# Mutating a minibinder against mannose-6-phosphate isomerase

The target was a cupin-superfamily mannose-6-phosphate isomerase from Actinomycetes.

Target sequence: MSDKRNIDTVMDAVDQKWMPHVLAEVNDYDVKVANVEGDFPEHAHADTDEFFLVLAGRLHLELPDRTVTLGPHEVFTVPRGVPHRPRAEEGTRILMFEPRGTVNTGDGNEGAGTTGVRLG

Starting binder: GAREAFLRELKDELRKVFEKMVELYLPQLDRMSPEEVVRDFKNNFRNQLLYIQAQLRKKMGAGVPAEERQLRELFEANMREFRELVRAKIAQ

Predicted starting complex, target first:
Amino acid sequence: MSDKRNIDTVMDAVDQKWMPHVLAEVNDYDVKVANVEGDFPEHAHADTDEFFLVLAGRLHLELPDRTVTLGPHEVFTVPRGVPHRPRAEEGTRILMFEPRGTVNTGDGNEGAGTTGVRLG
Amino acid sequence: GAREAFLRELKDELRKVFEKMVELYLPQLDRMSPEEVVRDFKNNFRNQLLYIQAQLRKKMGAGVPAEERQLRELFEANMREFRELVRAKIAQ
């Protein structure tokens, strides 16, 4: 049984942007939180959907046919295989929910590998 | 010049990220295999490289392949170092 964690307490101590931390595990899924700011390169996850919830700030998800803008408490799931380019305003904090350790299908240059620092 | 100074800042940033990630990932060997730790480290560290390269292109424009290559070379050198740290840890 893991201890209760406060998202803001944990993430206020993290200086790095776009470095997800795994705060909780639910079945075979990770609950990840990240401080984000600026542009992140376009990517797609071939085999997994990616759920976004904005906790603070504002996240813009550039998709092939539109941009989805999320403010606090708004959610959106990017379907597997859909390219997206995230862009975040200063002070943005997001939660992601996705499968733990996607199947490692080789030499690991795919964006589908597990990301996130696990809290012990 | 100003471009060279910014590149140095980004190299320093990438190195600081590496050092922080080592502190966070080496203890994962208590609960994960070495292969899983190295894979997850590389995935997250590669995302950090990509983010830093995006900052470079935003500041200097798309015509910075030499600078992007230098950052990628630093990434690869740091990855070699991390693999050695993992090997040393499990050999204890």

All structures and binding effects described here were computed, not measured.

## Mutant 1

Changing binder tyrosine 25 to valine, asparagine 43 to glutamine and asparagine 44 to tryptophan seemed to hurt predicted binding badly. In the starting design, Tyr25 had hydrogen-bonded to the backbone of target Gly116 and rested against Val117, while binder Asn43 met target Gly113. The mutant could not be placed reliably. Binder Asn44 had grazed two target loops, so tryptophan may have been too bulky there. The starting design remained the template for further mutation.

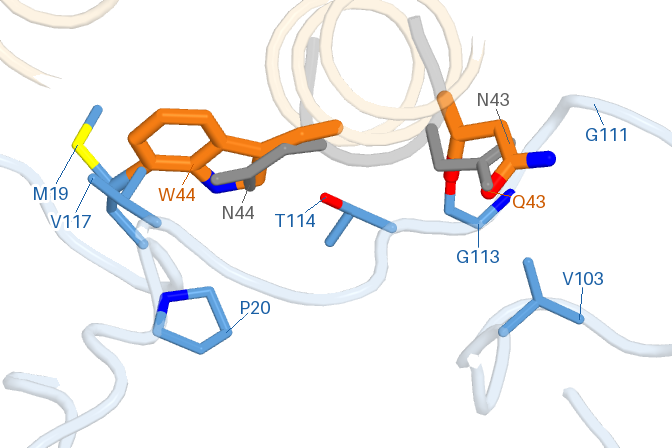
Asparagine 44 to tryptophan and asparagine 43 to glutamine (old side chains gray, new orange), with target residues including Met19, Gly113 and Val117 in blue. Throughout, dashed lines are the polar contacts of just the one model drawn; some don't hold up in repeat predictions, and the text doesn't count them.

## Mutant 2

In our computational screen, asparagine 47 to lysine, leucine 50 to tyrosine and tyrosine 51 to aspartate were together predicted to weaken binding greatly. Binder Asn47 and Leu50 had contacted target Phe40 and Pro41, respectively. Binder Tyr51 had lain against target Lys17, Trp18 and Phe40 and hydrogen-bonded to the Glu37 backbone. No dependable complex emerged, perhaps because a short, charged aspartate suited this aromatic site poorly.

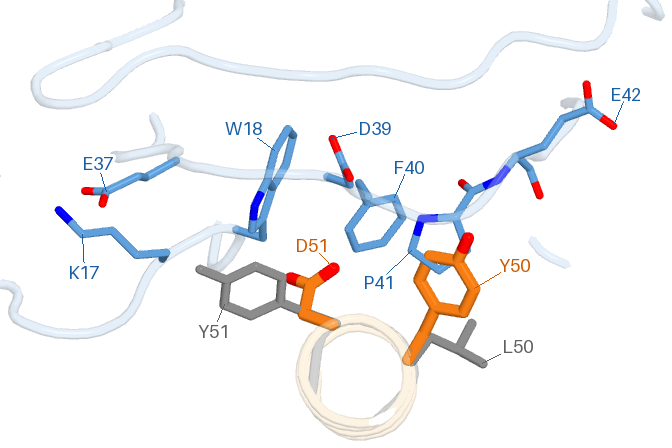
Tyrosine 51 to aspartate and leucine 50 to tyrosine, overlaid on the template's pose near target Trp18, Phe40 and Pro41.

## Mutant 3

When methionine 21 was changed to serine and leucine 50 to tyrosine, predicted binding went down. Binder Met21 had nestled against target Met19, which serine hardly reached, and Tyr50 met target Asp107 instead of Pro41. Either loss of nonpolar contact could have been responsible.

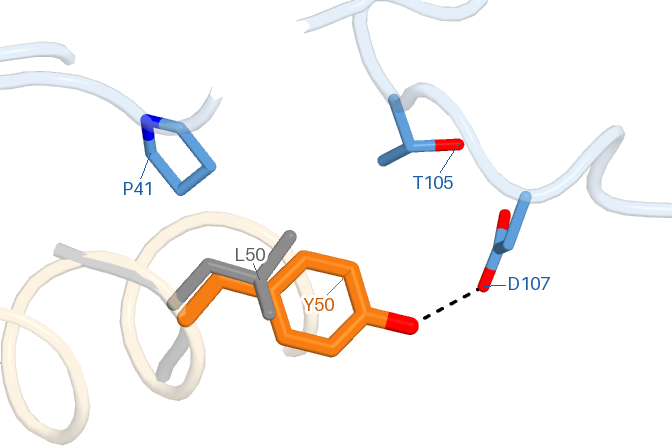
Leucine 50 to tyrosine, with target Pro41, Thr105 and Asp107.

## Mutant 4

The arginine 31 to tryptophan and methionine 32 to glutamine changes seemed to help predicted binding. In the binder's loop, Arg31 gave up a salt bridge with target Glu25, and tryptophan spread across target Arg118, Leu119 and Gly120. Binder residue 32 only brushed target Arg118 before and after, so the broad indole ring was the likelier contributor. This mutant became the template.

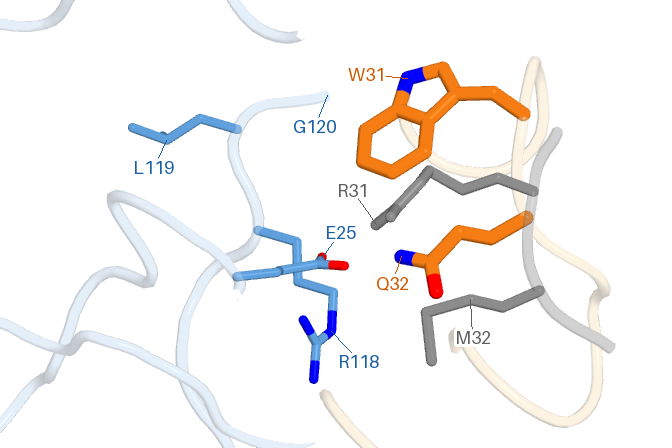
Arginine 31 to tryptophan and methionine 32 to glutamine, with target Glu25, Arg118, Leu119 and Gly120.

## Mutant 5

Glutamine 28 to asparagine, leucine 50 to alanine and methionine 60 to tyrosine were predicted to leave binding about unchanged. Binder Asn28 kept the hydrogen bond to the target Arg118 backbone but lost the packing there. Binder Ala50 scarcely reached target Pro41, and position 60 made no lasting contact. New contacts, from binder Gln32 to target Arg118 and binder Arg39 to target Ala112 and Gly113, may have compensated. The template was kept.

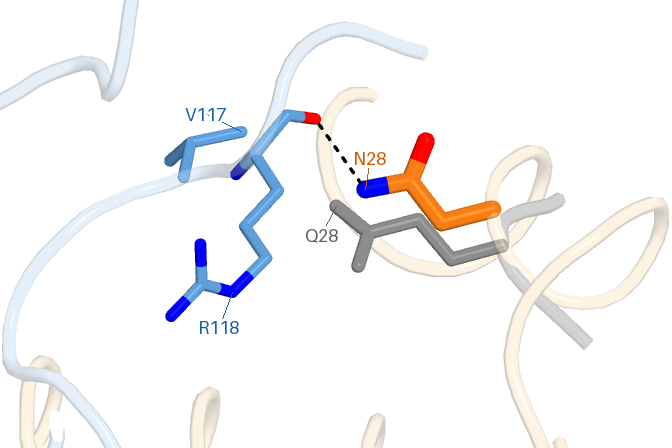
Glutamine 28 to asparagine, with target Val117 and Arg118.

## Mutant 6

With leucine 24 changed to valine, glutamine 48 to isoleucine and tyrosine 51 to histidine, predicted binding fell sharply. No reliable pose was found. Binder Gln48 had hydrogen-bonded to the backbone of target Lys17 and Trp18, which an isoleucine side chain cannot do. The smaller residues at 24 and 51 may also have covered less of target Val117 and Trp18.

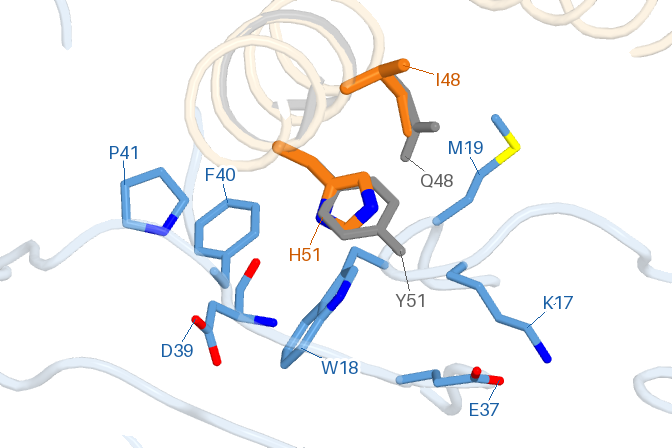
Tyrosine 51 to histidine and glutamine 48 to isoleucine, overlaid on the template's pose near target Lys17, Trp18, Met19 and Phe40.

## Mutant 7

Changing tyrosine 25 to leucine, asparagine 47 to leucine and tyrosine 51 to aspartate seemed to hurt modelled binding severely. Binder Tyr25 had leaned on target Val117, and binder Asn47 on target Phe40. As in mutant 2, placement became uncertain, again casting suspicion on aspartate at 51 without isolating it.

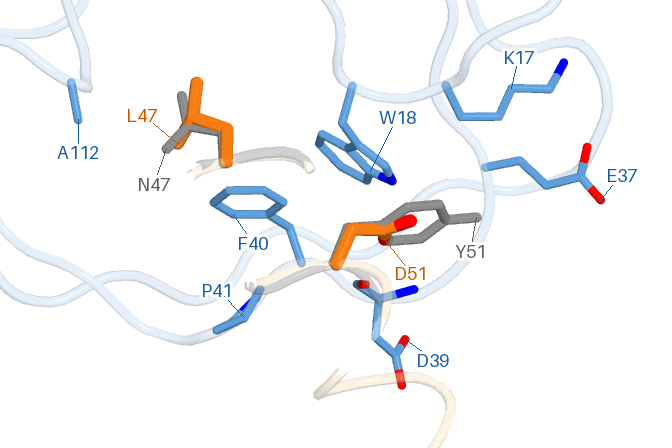
Asparagine 47 to leucine and tyrosine 51 to aspartate, overlaid on the template's pose near target Trp18, Glu37 and Phe40.

## Mutant 8

In our screen, tryptophan 31 to arginine, isoleucine 52 to leucine and isoleucine 90 to valine were predicted to weaken binding. Binder Arg31 only skimmed target Arg118 and Gly120, where tryptophan had packed. Positions 52 and 90 had no steady contact with the target, so the lost ring was the simplest explanation.

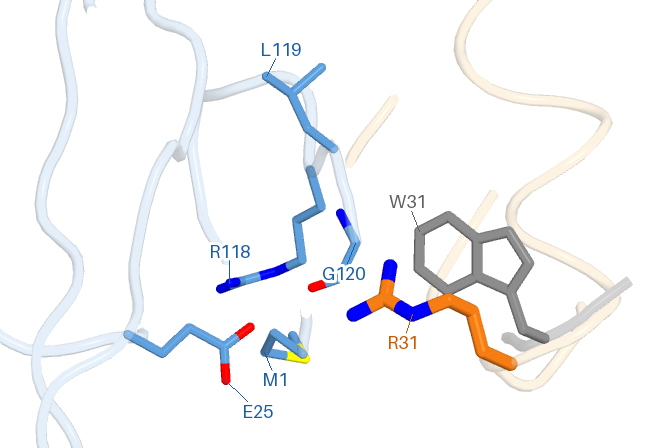
Tryptophan 31 to arginine, with target Glu25, Arg118, Leu119 and Gly120.

## Mutant 9

When aspartate 40 was changed to serine, asparagine 43 to isoleucine and lysine 58 to phenylalanine, predicted binding dropped steeply. Binder Ser40 lacked aspartate's salt bridge to target Arg118. Binder Ile43 touched target Gly113 and Thr115 but lost the hydrogen bond to Thr115, and binder Phe58 found no steady partner. The binder also shifted, separating its Tyr51 from target Phe40 and its Ala54 from target Pro41. The polar contacts may have held helix 2 in register.

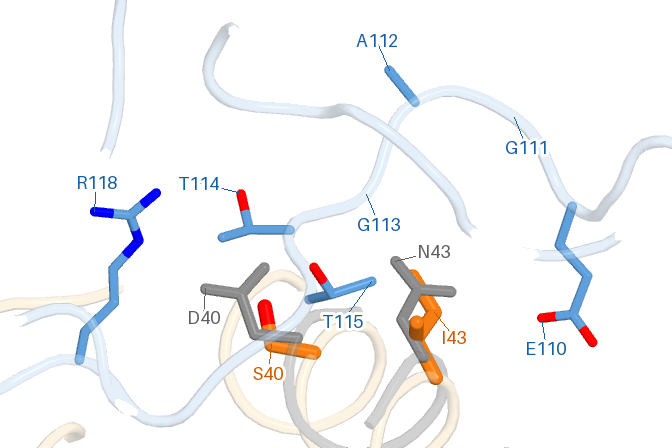
Asparagine 43 to isoleucine and aspartate 40 to serine, with target Gly113, Thr114, Thr115 and Arg118.

## Mutant 10

The leucine 50 to isoleucine and tyrosine 51 to methionine changes seemed to hurt predicted binding. Binder Ile50 still met target Pro41. Binder Met51 reached target Trp18, Phe40 and Pro41, but lost Lys17 and, having no hydroxyl, the Glu37 backbone bond. Binder Gln48 also lost its bond to target Lys17. Nonpolar bulk alone apparently did not replace tyrosine.

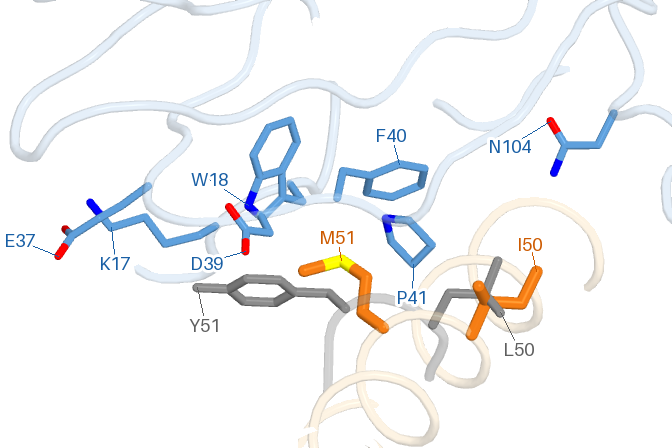
Tyrosine 51 to methionine and leucine 50 to isoleucine, with target Lys17, Trp18, Glu37, Phe40 and Pro41.

## Mutant 11

Lysine 20 to leucine and lysine 42 to arginine were predicted to weaken binding. Binder residue 20 moved from target Gln16 to Met19, while position 42 stayed out of steady contact. Binder Gln48 gained a hydrogen bond to target Gln16, but binder Asp40 and Tyr51 lost packing against target Thr115 and Lys17, respectively. These mixed changes did not clearly explain the decline.

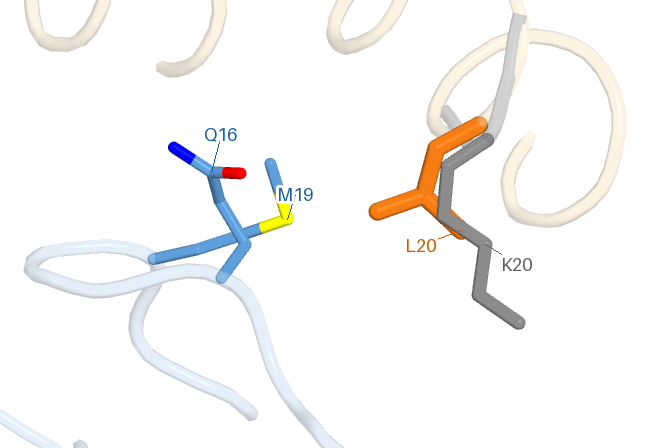
Lysine 20 to leucine, with target Gln16 and Met19.

## Mutant 12

With methionine 21 changed to phenylalanine, tryptophan 31 to glutamine and leucine 50 to valine, computed binding went far down. The original side chains had contacted target Met19, Arg118 through Gly120, and Pro41, respectively. No trustworthy pose remained, possibly because these separate patches were disturbed at once.

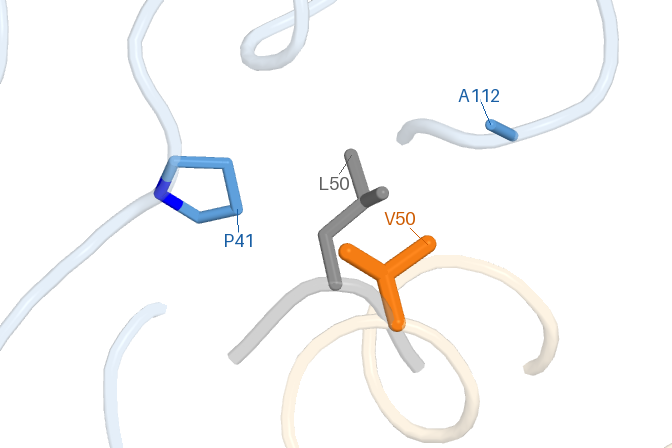
Leucine 50 to valine, with target Pro41 and Ala112.

## Mutant 13

Changing lysine 20 to leucine, tyrosine 25 to phenylalanine and asparagine 44 to valine seemed to help predicted binding. Where binder Asn44 had made only glancing contact, valine fitted against target Met19, Thr115 and Gly116. Binder Leu20 touched target Gln16 and Met19, binder Phe25 stayed on target Val117, and binder Gln48 gained a hydrogen bond to target Gln16.

Leu20 had also appeared in the less favorable mutant 11, so a compact nonpolar valine bridging two target loops was an attractive explanation, though never tested alone. All three mutations entered the template.

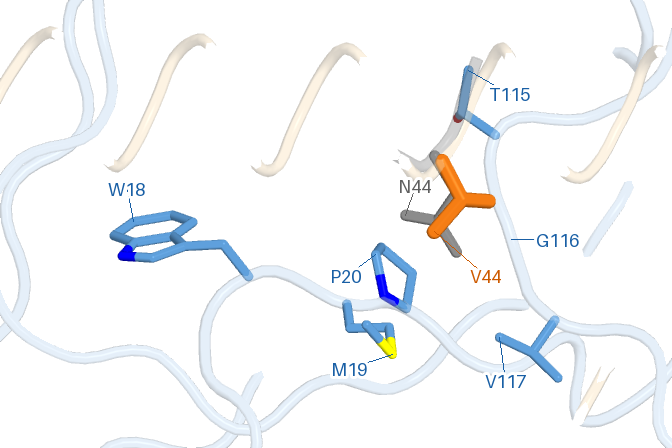
Asparagine 44 to valine, with target Met19, Thr115 and Gly116.

## Mutant 14

In our screen, arginine 39 to alanine, glutamate 67 to lysine and isoleucine 90 to valine were predicted to strengthen binding. Binder Ala39 largely gave up arginine's contact with target Gly113, and neither helix 3 position engaged the target. Elsewhere, binder Leu24 and Asn43 gained packing against target Val14 and Thr114, respectively. Removing the long arginine may have let the binder settle, but the contacts did not establish a cause. This mutant became the template.

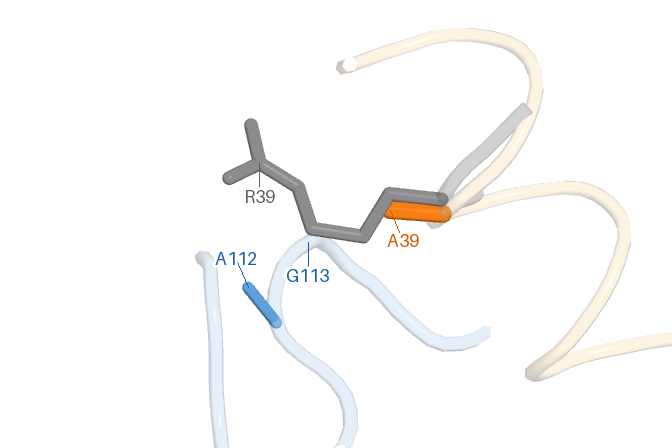
Arginine 39 to alanine, with target Ala112 and Gly113.

## Mutant 15

When glutamine 28 was changed to isoleucine, arginine 46 to serine and arginine 57 to tyrosine, predicted binding fell greatly. The mutant had no convincing placement. Binder Arg46 had made no steady contact, and Arg57 had only grazed target Pro41. Losing the hydrogen bond from binder Gln28 to the target Arg118 backbone, which asparagine had preserved in mutant 5, was therefore a plausible cause.

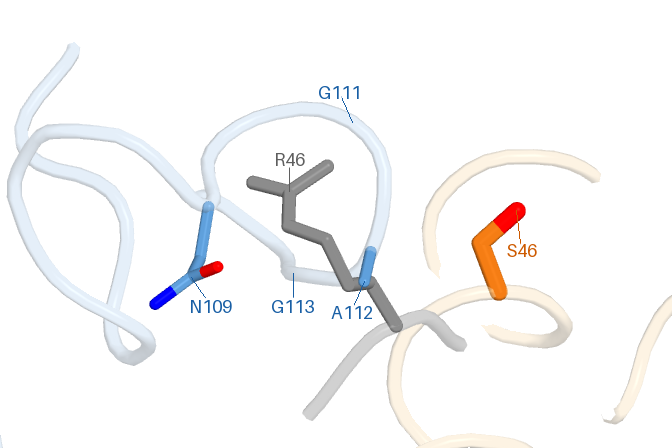
Arginine 46 to serine, with target Asn109, Gly111, Ala112 and Gly113.

## Mutant 16

Changing aspartate 30 to glutamate, tryptophan 31 to arginine and lysine 42 to arginine seemed to hurt predicted binding badly. The complex could not be modelled with confidence. Of these binder residues, only Trp31 had steadily touched the target, again suggesting that covering target Arg118 through Gly120 mattered.

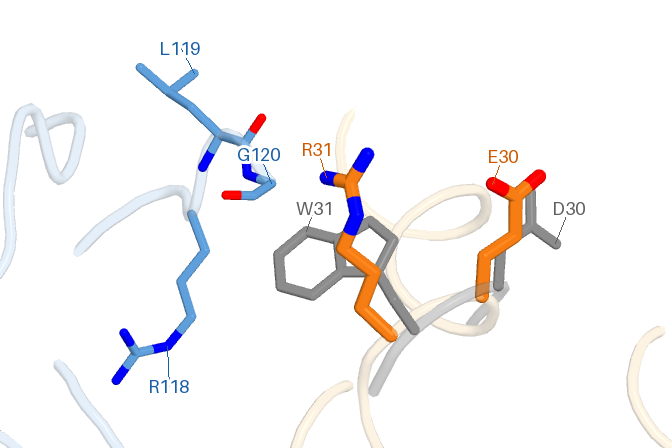
Tryptophan 31 to arginine and aspartate 30 to glutamate, overlaid on the template's pose near target Arg118, Leu119 and Gly120.

## Mutant 17

With phenylalanine 25 changed to tyrosine, tryptophan 31 to arginine and valine 90 to isoleucine, predicted binding went down sharply. Binder Phe25 and Trp31 had covered target Val117 through Gly120, and no reliable pose survived their replacement. Losing tryptophan probably contributed. However, all three incoming residues had been present in the starting design, so their cost apparently depended on the surrounding sequence.

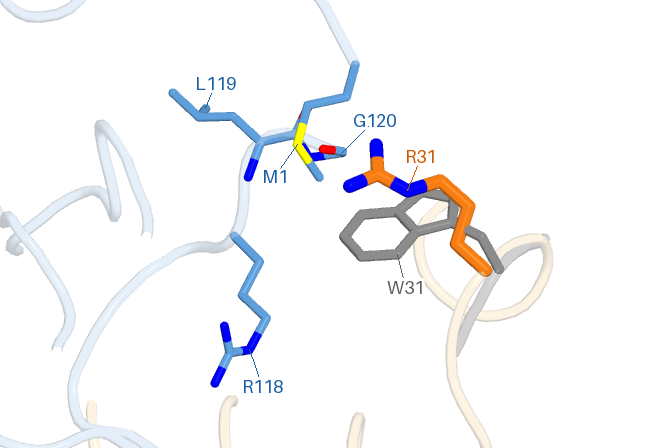
Tryptophan 31 to arginine, overlaid on the template's pose near target Arg118, Leu119 and Gly120.

## The resulting design and the target's preferences

Mutant 14 was the best design, with predicted binding far better than at the start. It carried Trp31 and Gln32 from mutant 4, Leu20, Phe25 and Val44 from mutant 13, and its own Ala39, Lys67 and Val90.

Final binder: GAREAFLRELKDELRKVFELMVELFLPQLDWQSPEEVVADFKNVFRNQLLYIQAQLRKKMGAGVPAKERQLRELFEANMREFRELVRAKVAQ

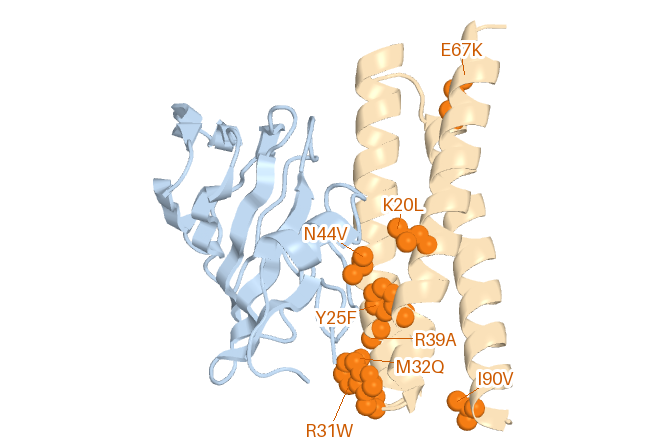
The final complex, with the target pale blue, the binder pale orange and side chains that differ from the start as orange spheres.

Because mutations came in groups, preferences at single positions remained inferences. The predictions favored two aromatic anchors on the binder: tryptophan at 31 over target Arg118 through Gly120, and tyrosine at 51 against target Trp18 and Phe40, bonded to the Glu37 backbone. Between them, they favored nonpolar side chains at binder positions 20, 21, 24 and 25 and a compact valine at 44, together covering target Met19 and Val117.

They also favored polar side chains that reached the target's backbone: binder Gln28 to target Arg118, binder Gln48 to target Lys17 and Trp18, and binder Asp40 and Asn43 to target Thr114, with Asp40 also forming a salt bridge to target Arg118. The changes to avoid, by these predictions, were replacing either aromatic anchor, putting isoleucine in place of the amides at 28, 43 or 48, shrinking Met21 or Asp40 to serine, and placing tryptophan at 44.